Client: The target is a bacterial addiction module toxin of the HicA family: MSGYTREVKAILLRHGCRMIRQGRGDHEIWESPVNGERFTVDGDIRSRHTANGTLKDAGLPKAF

The starting antibody Fv, numbered sequentially along each chain, is: VH: EVQLVQSGAEVKKPGESLKISCKGSGYSFTDNNIGWVRQMPGKGLEWMGMIFLDIDVARYSPSFQGQVTISADKSITTAYLQWSSLKASDTAMYYCARQLFVPEEGDEQPWGQGTLVTVSS VL: DIVMTQTPLSSPVTLGQPASISCRSSQSFDTPLDRFYFSWLQQRPGQPPRLLIYKVSSRASGVPDRFSGSGAGTDFTLKISRVEAEDVGVYYCMQSLVGPFTFGGGTKVEIK

This is the structural model for those sequences.
Amino acid sequence: MSGYTREVKAILLRHGCRMIRQGRGDHEIWESPVNGERFTVDGDIRSRHTANGTLKDAGLPKAF
Amino acid sequence: EVQLVQSGAEVKKPGESLKISCKGSGYSFTDNNIGWVRQMPGKGLEWMGMIFLDIDVARYSPSFQGQVTISADKSITTAYLQWSSLKASDTAMYYCARQLFVPEEGDEQPWGQGTLVTVSS
Amino acid sequence: DIVMTQTPLSSPVTLGQPASISCRSSQSFDTPLDRFYFSWLQQRPGQPPRLLIYKVSSRASGVPDRFSGSGAGTDFTLKISRVEAEDVGVYYCMQSLVGPFTFGGGTKVEIK
């Protein structure tokens, strides 16, 4: 059983978001072509709130 | 079979408006991105912009920002490219294409057949 | 903008002989996932473009195995091992790594 990480990343990648560098700890820094913004993606997304927050940071609607 | 079918050729005069269409069939609409590409006579390909159909967000190449509008109607699986005031320099072939950022095996990324737009006085 | 520079501009090839097309990007494709954002298109005379190679080296559906793609970093290559008459056309590399997305200038393959 996995949390939300795989599905969140699949949604991000499908919209052209990509990791641009490794952040501190297990955090990654991504960039979204949807809104032109950079944002943090946790290495392990365990909650629906965090999953939807990551999507919002990318300019995407909730999925969870 | 996945297909994109574009509206027919157009002959227009400078200053006229135009909206051309790209209708998808044979695939799910939910995760599609539709890009628009210009090919001027005898020239290569130029990316104009795209629309994320699932969220109704358009992004443009800087060269085309403010020059065209990209839009869609999800209810009829159709994307649009439109001009409010055509110029003779808009004479070209216009293609739509399904653009997948992370294609999986079996995914199809068709191009439309093209719409020739001729703008002359 | 990322500039994609193709060479040669024209590649006249004897039927049955190989052809090789190069594409150089002004920005490097640095991570393994960056490979998703590089493709090759084929435009036969009088036809729309079609996807030929995606993810640098994966053939699209219906593309014969005489077509192969390779590369990393800034340098990418499309090879046709034995050119056939139906391979005549213009080939474009394309990047979708950074907006605006851009194409190479095209390479015309023709039978001499």
């Amino acid at each position: 059983m996995s949390g939300y990480t795989r599905e969140v990343k699949a949604i991000l990648l499908r919209h052209g978001c990509r990791m641009i560098r490794q952040g501190r700890g297990d955090h990654e820094i991504w960039e979204s072509p949807v809104n032109g913004e950079r944002f943090t993606v946790d290495g392990d997304i365990r909650s629906r709130h965090t999953a939807n927050g990551t999507l919002k940071d990318a300019g995407l609607p909730k999925a969870f | 079979e996945v297909q994109l079918v574009q509206s027919g050729a157009e002959v227009k005069k400078p200053g006229e408006s135009l909206k051309i269409s790209c209708k998808g069939s044979g695939y799910s609409f939910t995760d599609n991105n539709i890009g628009w590409v210009r090919q001027m006579p005898g020239k290569g390909l130029e990316w104009m912009g795209m629309i994320f159909l699932d969220i109704d967000v358009a992004r443009y190449s800087p060269s085309f920002q403010g020059q065209v509008t990209i839009s869609a109607d999800k209810s009829i699986t159709t994307a649009y490219l439109q001009w409010s005031s055509l110029k003779a320099s808009d004479t070209a072939m216009y293609y739509c294409a399904r653009q997948l950022f992370v294609p999986e095996e079996g995914d199809e990324q068709p191009w439309g057949q093209g719409t020739l737009v001729t703008v002359s006085s | 903008d990322i500039v994609m520079t193709q060479t040669p501009l024209s590649s006249p090839v004897t039927l049955g002989q190989p052809a090789s097309i190069s594409c150089r990007s002004s920005q490097s494709f640095d991570t393994p996932l960056d490979r998703f954002y590089f493709s090759w298109l084929q435009q036969r005379p009088g036809q729309p473009p079609r996807l030929l190679i995606y993810k640098v080296s994966s053939r699209a559906s219906g593309v014969p195995d005489r077509f192969s793609g390779s590369g990393a970093g800034t340098d990418f290559t499309l090879k046709i091992s034995r050119v056939e008459a139906e391979d005549v056309g213009v080939y474009y590399c394309m990047q979708s790594l950074v907006g605006p997305f851009t194409f190479g200038g095209g390479t015309k393959v023709e039978i001499k």

Consultant: Every structure and binding change here is computed, not measured.

Client: Tell me plainly whether heavy-chain H:Ile55 to Phe, with light-chain L:Leu97 to Trp, helps or harms binding.

Consultant: It harms predicted binding. H:Ile55 rests against the target's Val34 and Pro61, and L:Leu97 against its Arg18. The larger rings may not fit, but the variant has no reliable pose to show this.

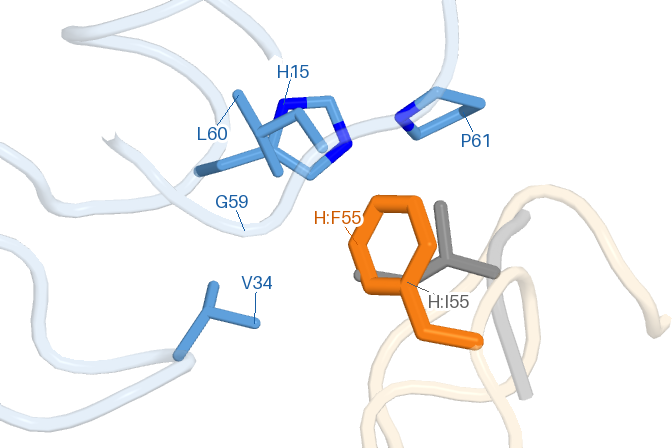
H:Ile55 to Phe near target Val34 and Pro61, with the old side chain gray, the new one orange and target residues blue. Only one of the repeated predictions is pictured each time, with dashes for its possible hydrogen bonds; the discussion ignores those that don't recur across predictions.

Client: Say whether L:Thr31 to Phe with L:Val98 to Arg raises binding.

Consultant: It does, by a large predicted margin. L:Thr31 has no stable contact, whereas Phe lies against target Met19, Ile20 and Arg21. L:Val98 only grazes target Arg18, while Arg forms a salt bridge with Glu31, despite the positive Arg18 and Arg38 nearby. Either mutation could drive the gain, and both enter the baseline.

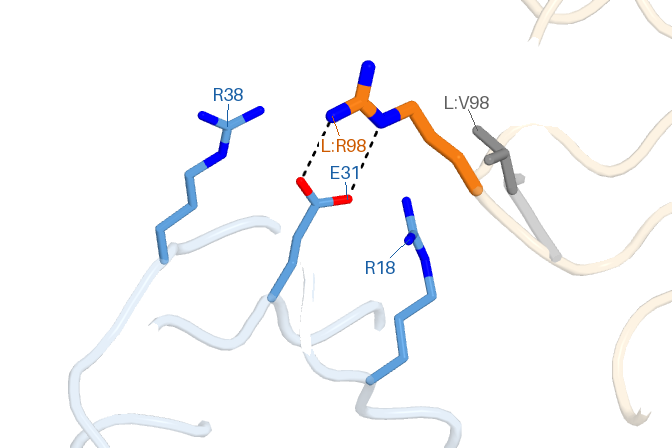
L:Val98 to Arg, with target Arg18, Glu31 and Arg38.

Client: Is the variant with H:Phe101 to Trp and L:Phe31 to Gly going to bind worse?

Consultant: Yes, it is predicted to. Trp keeps the contacts with target Arg14, His15 and Gly16 and adds Pro33, and L:Asp34 gains a salt bridge to Arg18. But Gly gives up the patch from Met19 to Arg21, which may outweigh those additions.

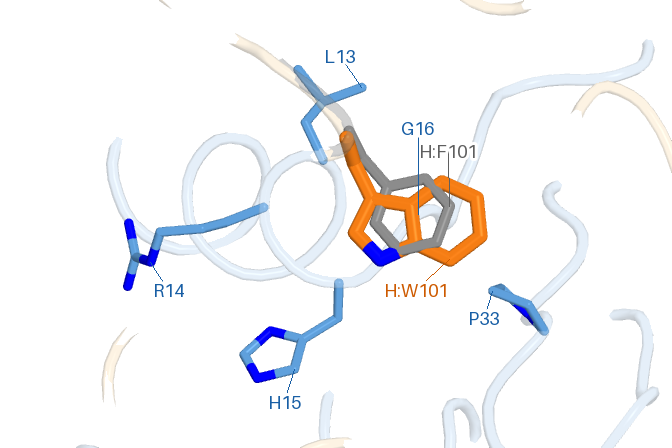
H:Phe101 to Trp, with target Arg14, His15, Gly16 and Pro33.

Client: Determine whether binding rises after L:Leu97 to Val.

Consultant: No, predicted binding falls. Both residues touch target Arg18 and hydrogen-bond to it through their own backbone, so the contacts don't explain the drop.

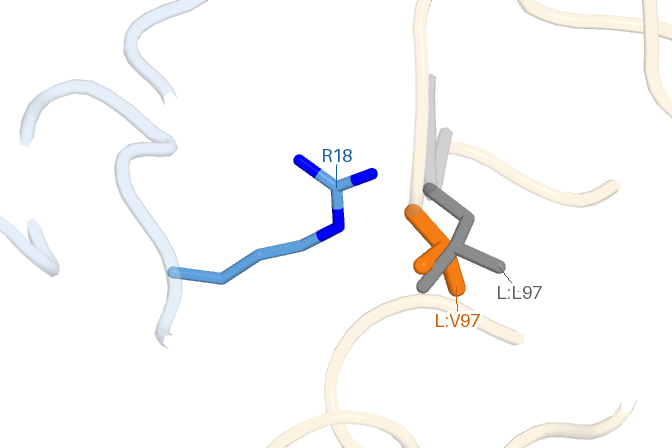
L:Leu97 to Val beside target Arg18.

Client: What does H:Phe52 to Ser do to the interaction?

Consultant: It greatly loosens the modelled interaction. Phe sits against target His15, Pro33 and Val34, and with Ser no dependable pose emerges. A small polar side chain probably cannot replace that broad surface.

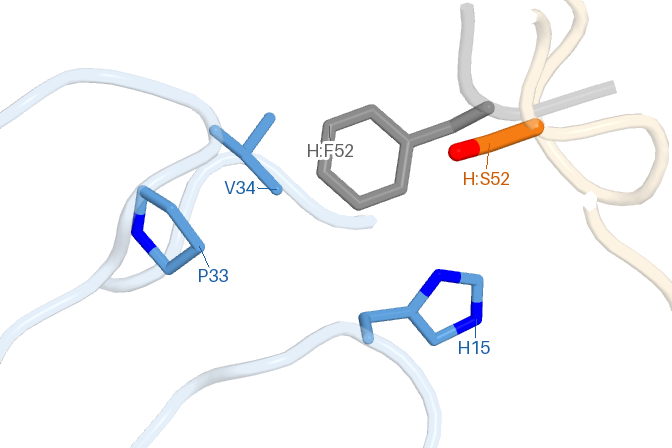
H:Phe52 to Ser, with target His15, Pro33 and Val34.

Client: Does H:Asp54 to Leu help or harm?

Consultant: It harms predicted binding severely. Asp touches target His15 and hydrogen-bonds to it. Leucine's side chain cannot make that bond, a plausible cause, though the variant's placement is uncertain.

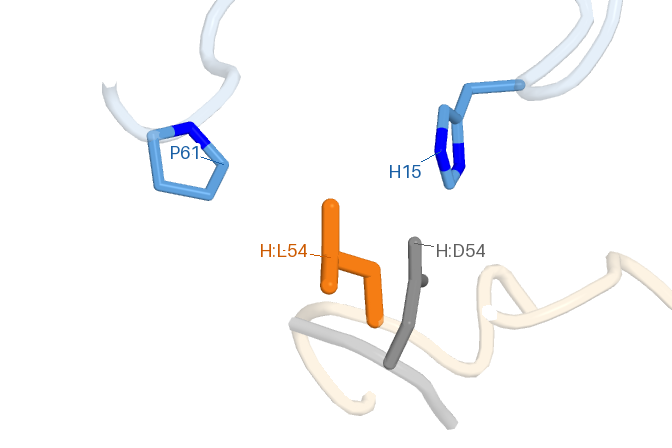
H:Asp54 to Leu, with target His15 and Pro61.

Client: Say whether H:Phe101 to Asn with H:Val102 to Tyr raises binding.

Consultant: It doesn't; it lowers predicted binding sharply. In the baseline, H:Phe101 covers target Arg14 to Gly16, and H:Val102 meets Leu13 and Arg14. Losing one ring or crowding in another could be responsible, but there is no trustworthy pose to inspect.

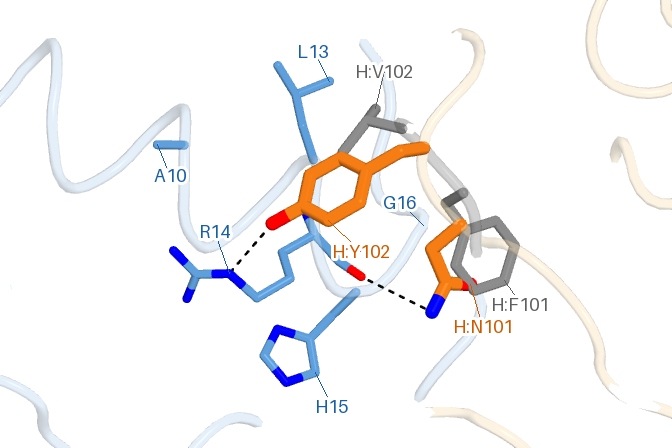
H:Phe101 to Asn and H:Val102 to Tyr, with target Leu13 through Gly16.

Client: Will H:Ile55 to Leu with H:Arg59 to Phe bind worse?

Consultant: Yes, worse in the model. Leu keeps target Pro61 but trades Val34 for His15. Phe keeps Val34 but loses arginine's Asn35 contact and its hydrogen bond to the Pro33 backbone. The pose also shifts: H:Asp54 gains a salt bridge to Arg14, while H:Val102 leaves Leu13 and L:Phe31 leaves Met19. The cost may therefore be spread across the interface.

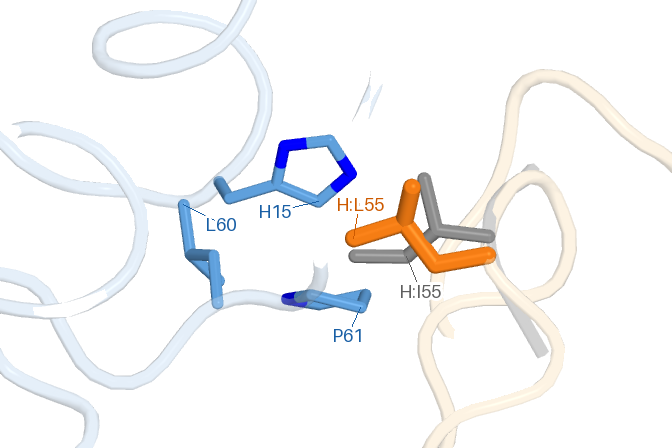
H:Ile55 to Leu near target His15 and Pro61, with the old binder laid onto the new pose.

Client: Does binding rise after H:Arg59 to Ile alone?

Consultant: Yes, predicted binding rises, and this becomes the baseline. Ile gives up the same hydrogen bond and Asn35 contact, and settles against target Pro33 and Val34, while H:Phe52 loses touch with Pro33. This nonpolar stretch of loop seems to suit a compact hydrophobic residue better than a long charged one.

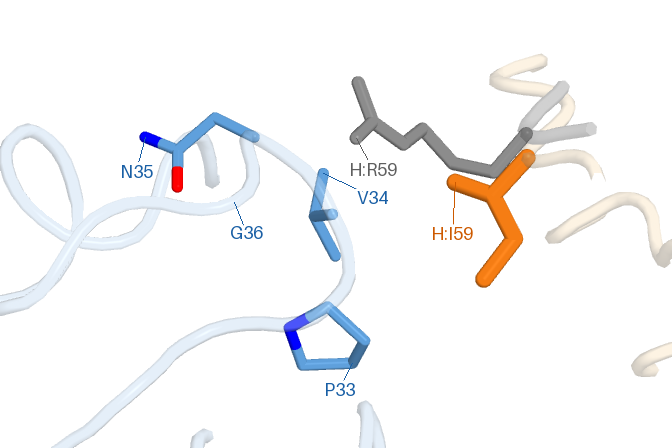
H:Arg59 to Ile, with target Pro33, Val34 and Asn35.

Client: Say what H:Phe52 to Asn with L:Phe31 to Ile does to the interaction.

Consultant: It loosens the predicted interaction greatly. Two rings go at once, one from target His15 and Val34, the other from Met19 and Ile20. The variant cannot be placed reliably, and this round doesn't separate the two effects.

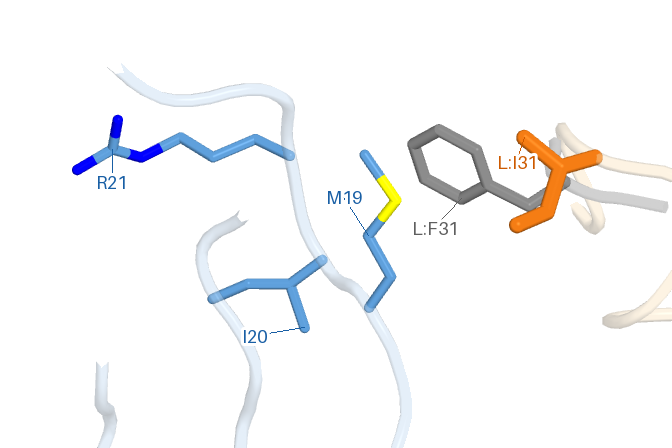
L:Phe31 to Ile near target Met19, Ile20 and Arg21, with the variant laid onto the earlier design's pose.

Client: Tell me whether H:Asn33 to Pro with L:Leu33 to Val helps or harms.

Consultant: It harms computed binding badly. H:Asn33 only brushes target Arg14, L:Leu33 leans on Leu13, and neither replacement holds a contact. H:Val102 also loses Arg14. Val may be too short to reach, and Pro may distort its loop.

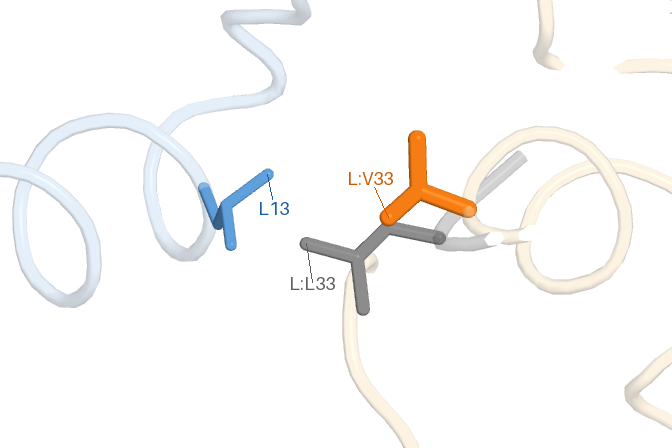
L:Leu33 to Val beside target Leu13.

Client: Does H:Phe101 to Thr with L:Arg98 to Tyr raise binding?

Consultant: It doesn't; predicted binding drops steeply. Thr replaces the ring's packing with hydrogen bonds to the backbone of target Leu13 and Arg14. Tyr loses the Glu31 salt bridge, instead touching Arg18 and Ile20 and bonding to the Met19 backbone. H:Phe52 and H:Ile55 also lose Val34. The new hydrogen bonds apparently don't repay the losses, perhaps because polar groups must shed water to form them.

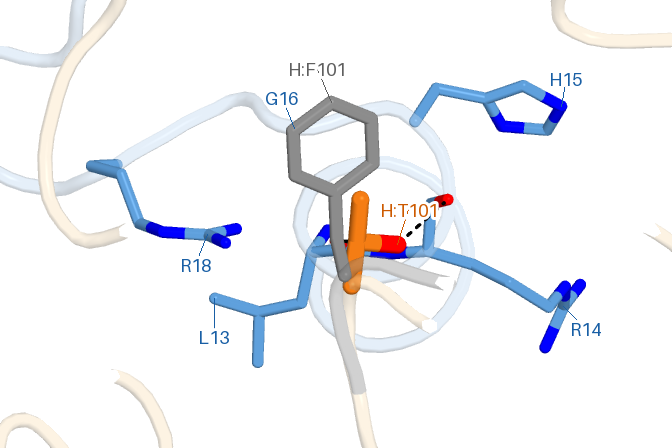
H:Phe101 to Thr, with target Leu13 through Gly16.

Client: Is the H:Phe52 to Ile variant going to bind worse?

Consultant: Yes, it is expected to. Ile only skims target His15 and Val34, where Phe sits firmly. H:Ile55 picks up His15, but L:Tyr37 loses its hydrogen bond to the Cys17 backbone. Hydrophobicity alone seems insufficient here without a ring's reach.

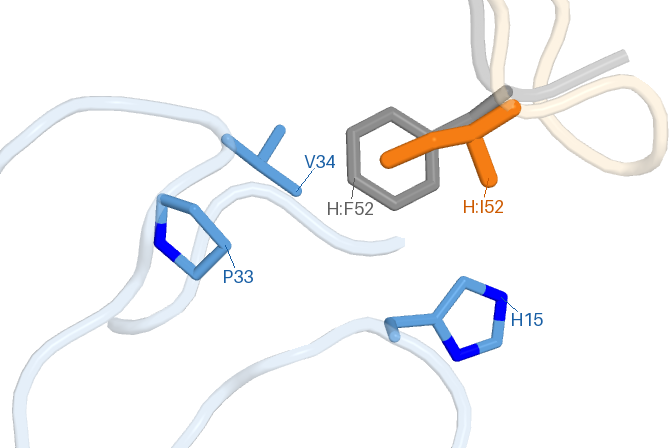
H:Phe52 to Ile, with target His15, Pro33 and Val34.

Client: Determine whether binding rises after H:Phe52 to Trp with L:Tyr37 to Arg.

Consultant: Yes, it rises in the prediction, and both join the baseline. Trp keeps target His15 and Val34, adds Pro33 and hydrogen-bonds to the His15 backbone. Arg keeps tyrosine's bond to the Cys17 backbone and trades contact with Arg18 for contact with Gly16, bonding to that backbone too. Both can donate hydrogen bonds to carbonyls while still packing, so either may contribute.

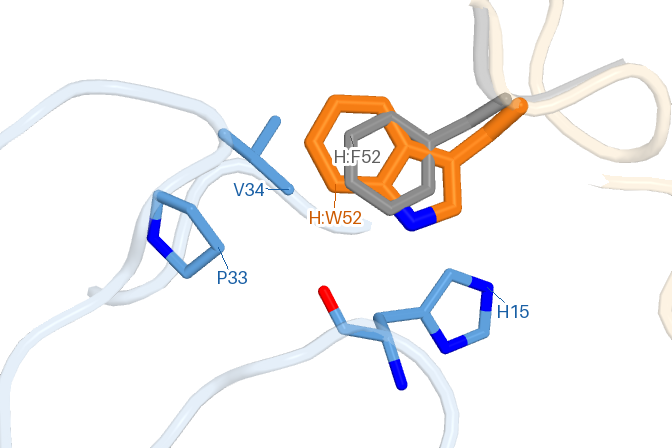
H:Phe52 to Trp, with target His15, Pro33 and Val34.

Client: What do L:Arg37 to His and L:Arg98 to Tyr do to the interaction?

Consultant: They loosen it greatly in the model, which finds no convincing pose. His may be too short to span the backbone of target Gly16 and Cys17, and neutral Tyr cannot form the salt bridge with Glu31.

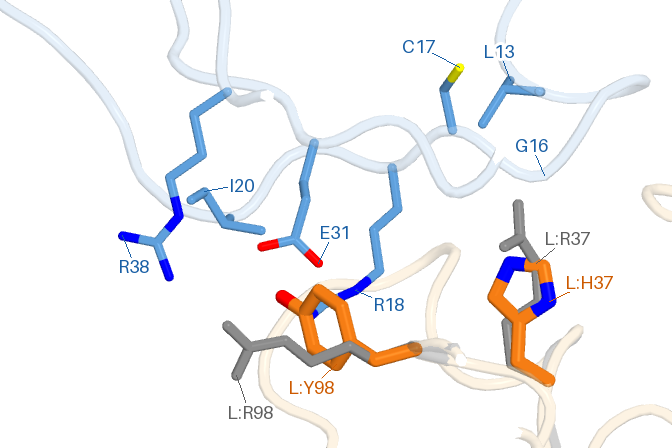
L:Arg37 to His and L:Arg98 to Tyr near target Gly16, Cys17 and Glu31, with the variant laid onto the earlier design's pose.

Client: Does H:Trp52 to His with L:Phe31 to Glu help or harm?

Consultant: It harms predicted binding heavily. His still touches target His15 but loses the backbone bond, Pro33 and Val34. Glu scarcely reaches Met19 and leaves Ile20 and Arg21. L:Phe101 gains contact with Pro33, apparently too little to offset two depleted patches.

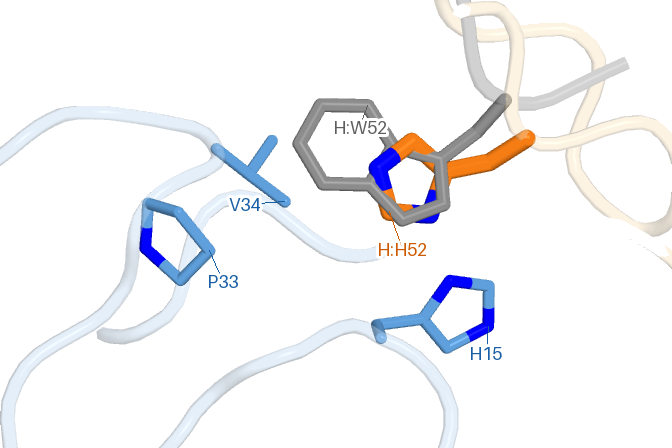
H:Trp52 to His, with target His15, Pro33 and Val34.

Client: Which design ranks best overall?

Consultant: The one carrying H:Trp52, H:Ile59, L:Phe31, L:Arg37 and L:Arg98. Its interface is modelled with confidence, and it is predicted to bind far better than the start: VH: EVQLVQSGAEVKKPGESLKISCKGSGYSFTDNNIGWVRQMPGKGLEWMGMIWLDIDVAIYSPSFQGQVTISADKSITTAYLQWSSLKASDTAMYYCARQLFVPEEGDEQPWGQGTLVTVSS VL: DIVMTQTPLSSPVTLGQPASISCRSSQSFDFPLDRFRFSWLQQRPGQPPRLLIYKVSSRASGVPDRFSGSGAGTDFTLKISRVEAEDVGVYYCMQSLRGPFTFGGGTKVEIK

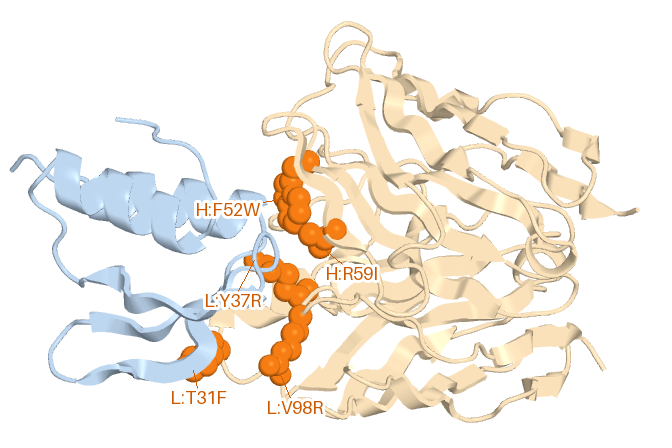
The whole final complex, target pale blue and binder pale orange, with side chains that differ from the start as orange spheres.

Client: So what does this target want from a binder?

Consultant: The predictions favor a large aromatic, such as H:Trp52, against target His15, Pro33 and Val34, with H:Asp54 bonding to His15 and aliphatic H:Ile55 and H:Ile59 around Val34. They favor H:Phe101, H:Val102 and L:Leu33 over the helix end from Leu13 to Gly16, L:Leu97 on Arg18, and L:Phe31 on the strand from Met19 to Arg21. L:Arg37 supplies hydrogen bonds to the target backbone, and L:Arg98 pairs with Glu31.

The evidence is cleanest at H:52, H:54, H:59 and L:97, where single mutations isolate the effect; the rest comes from pairs. The predictions argue against shrinking the aromatic contacts, shortening the leucines, removing the partners of His15 or Glu31, and sacrificing packing for extra hydrogen bonds.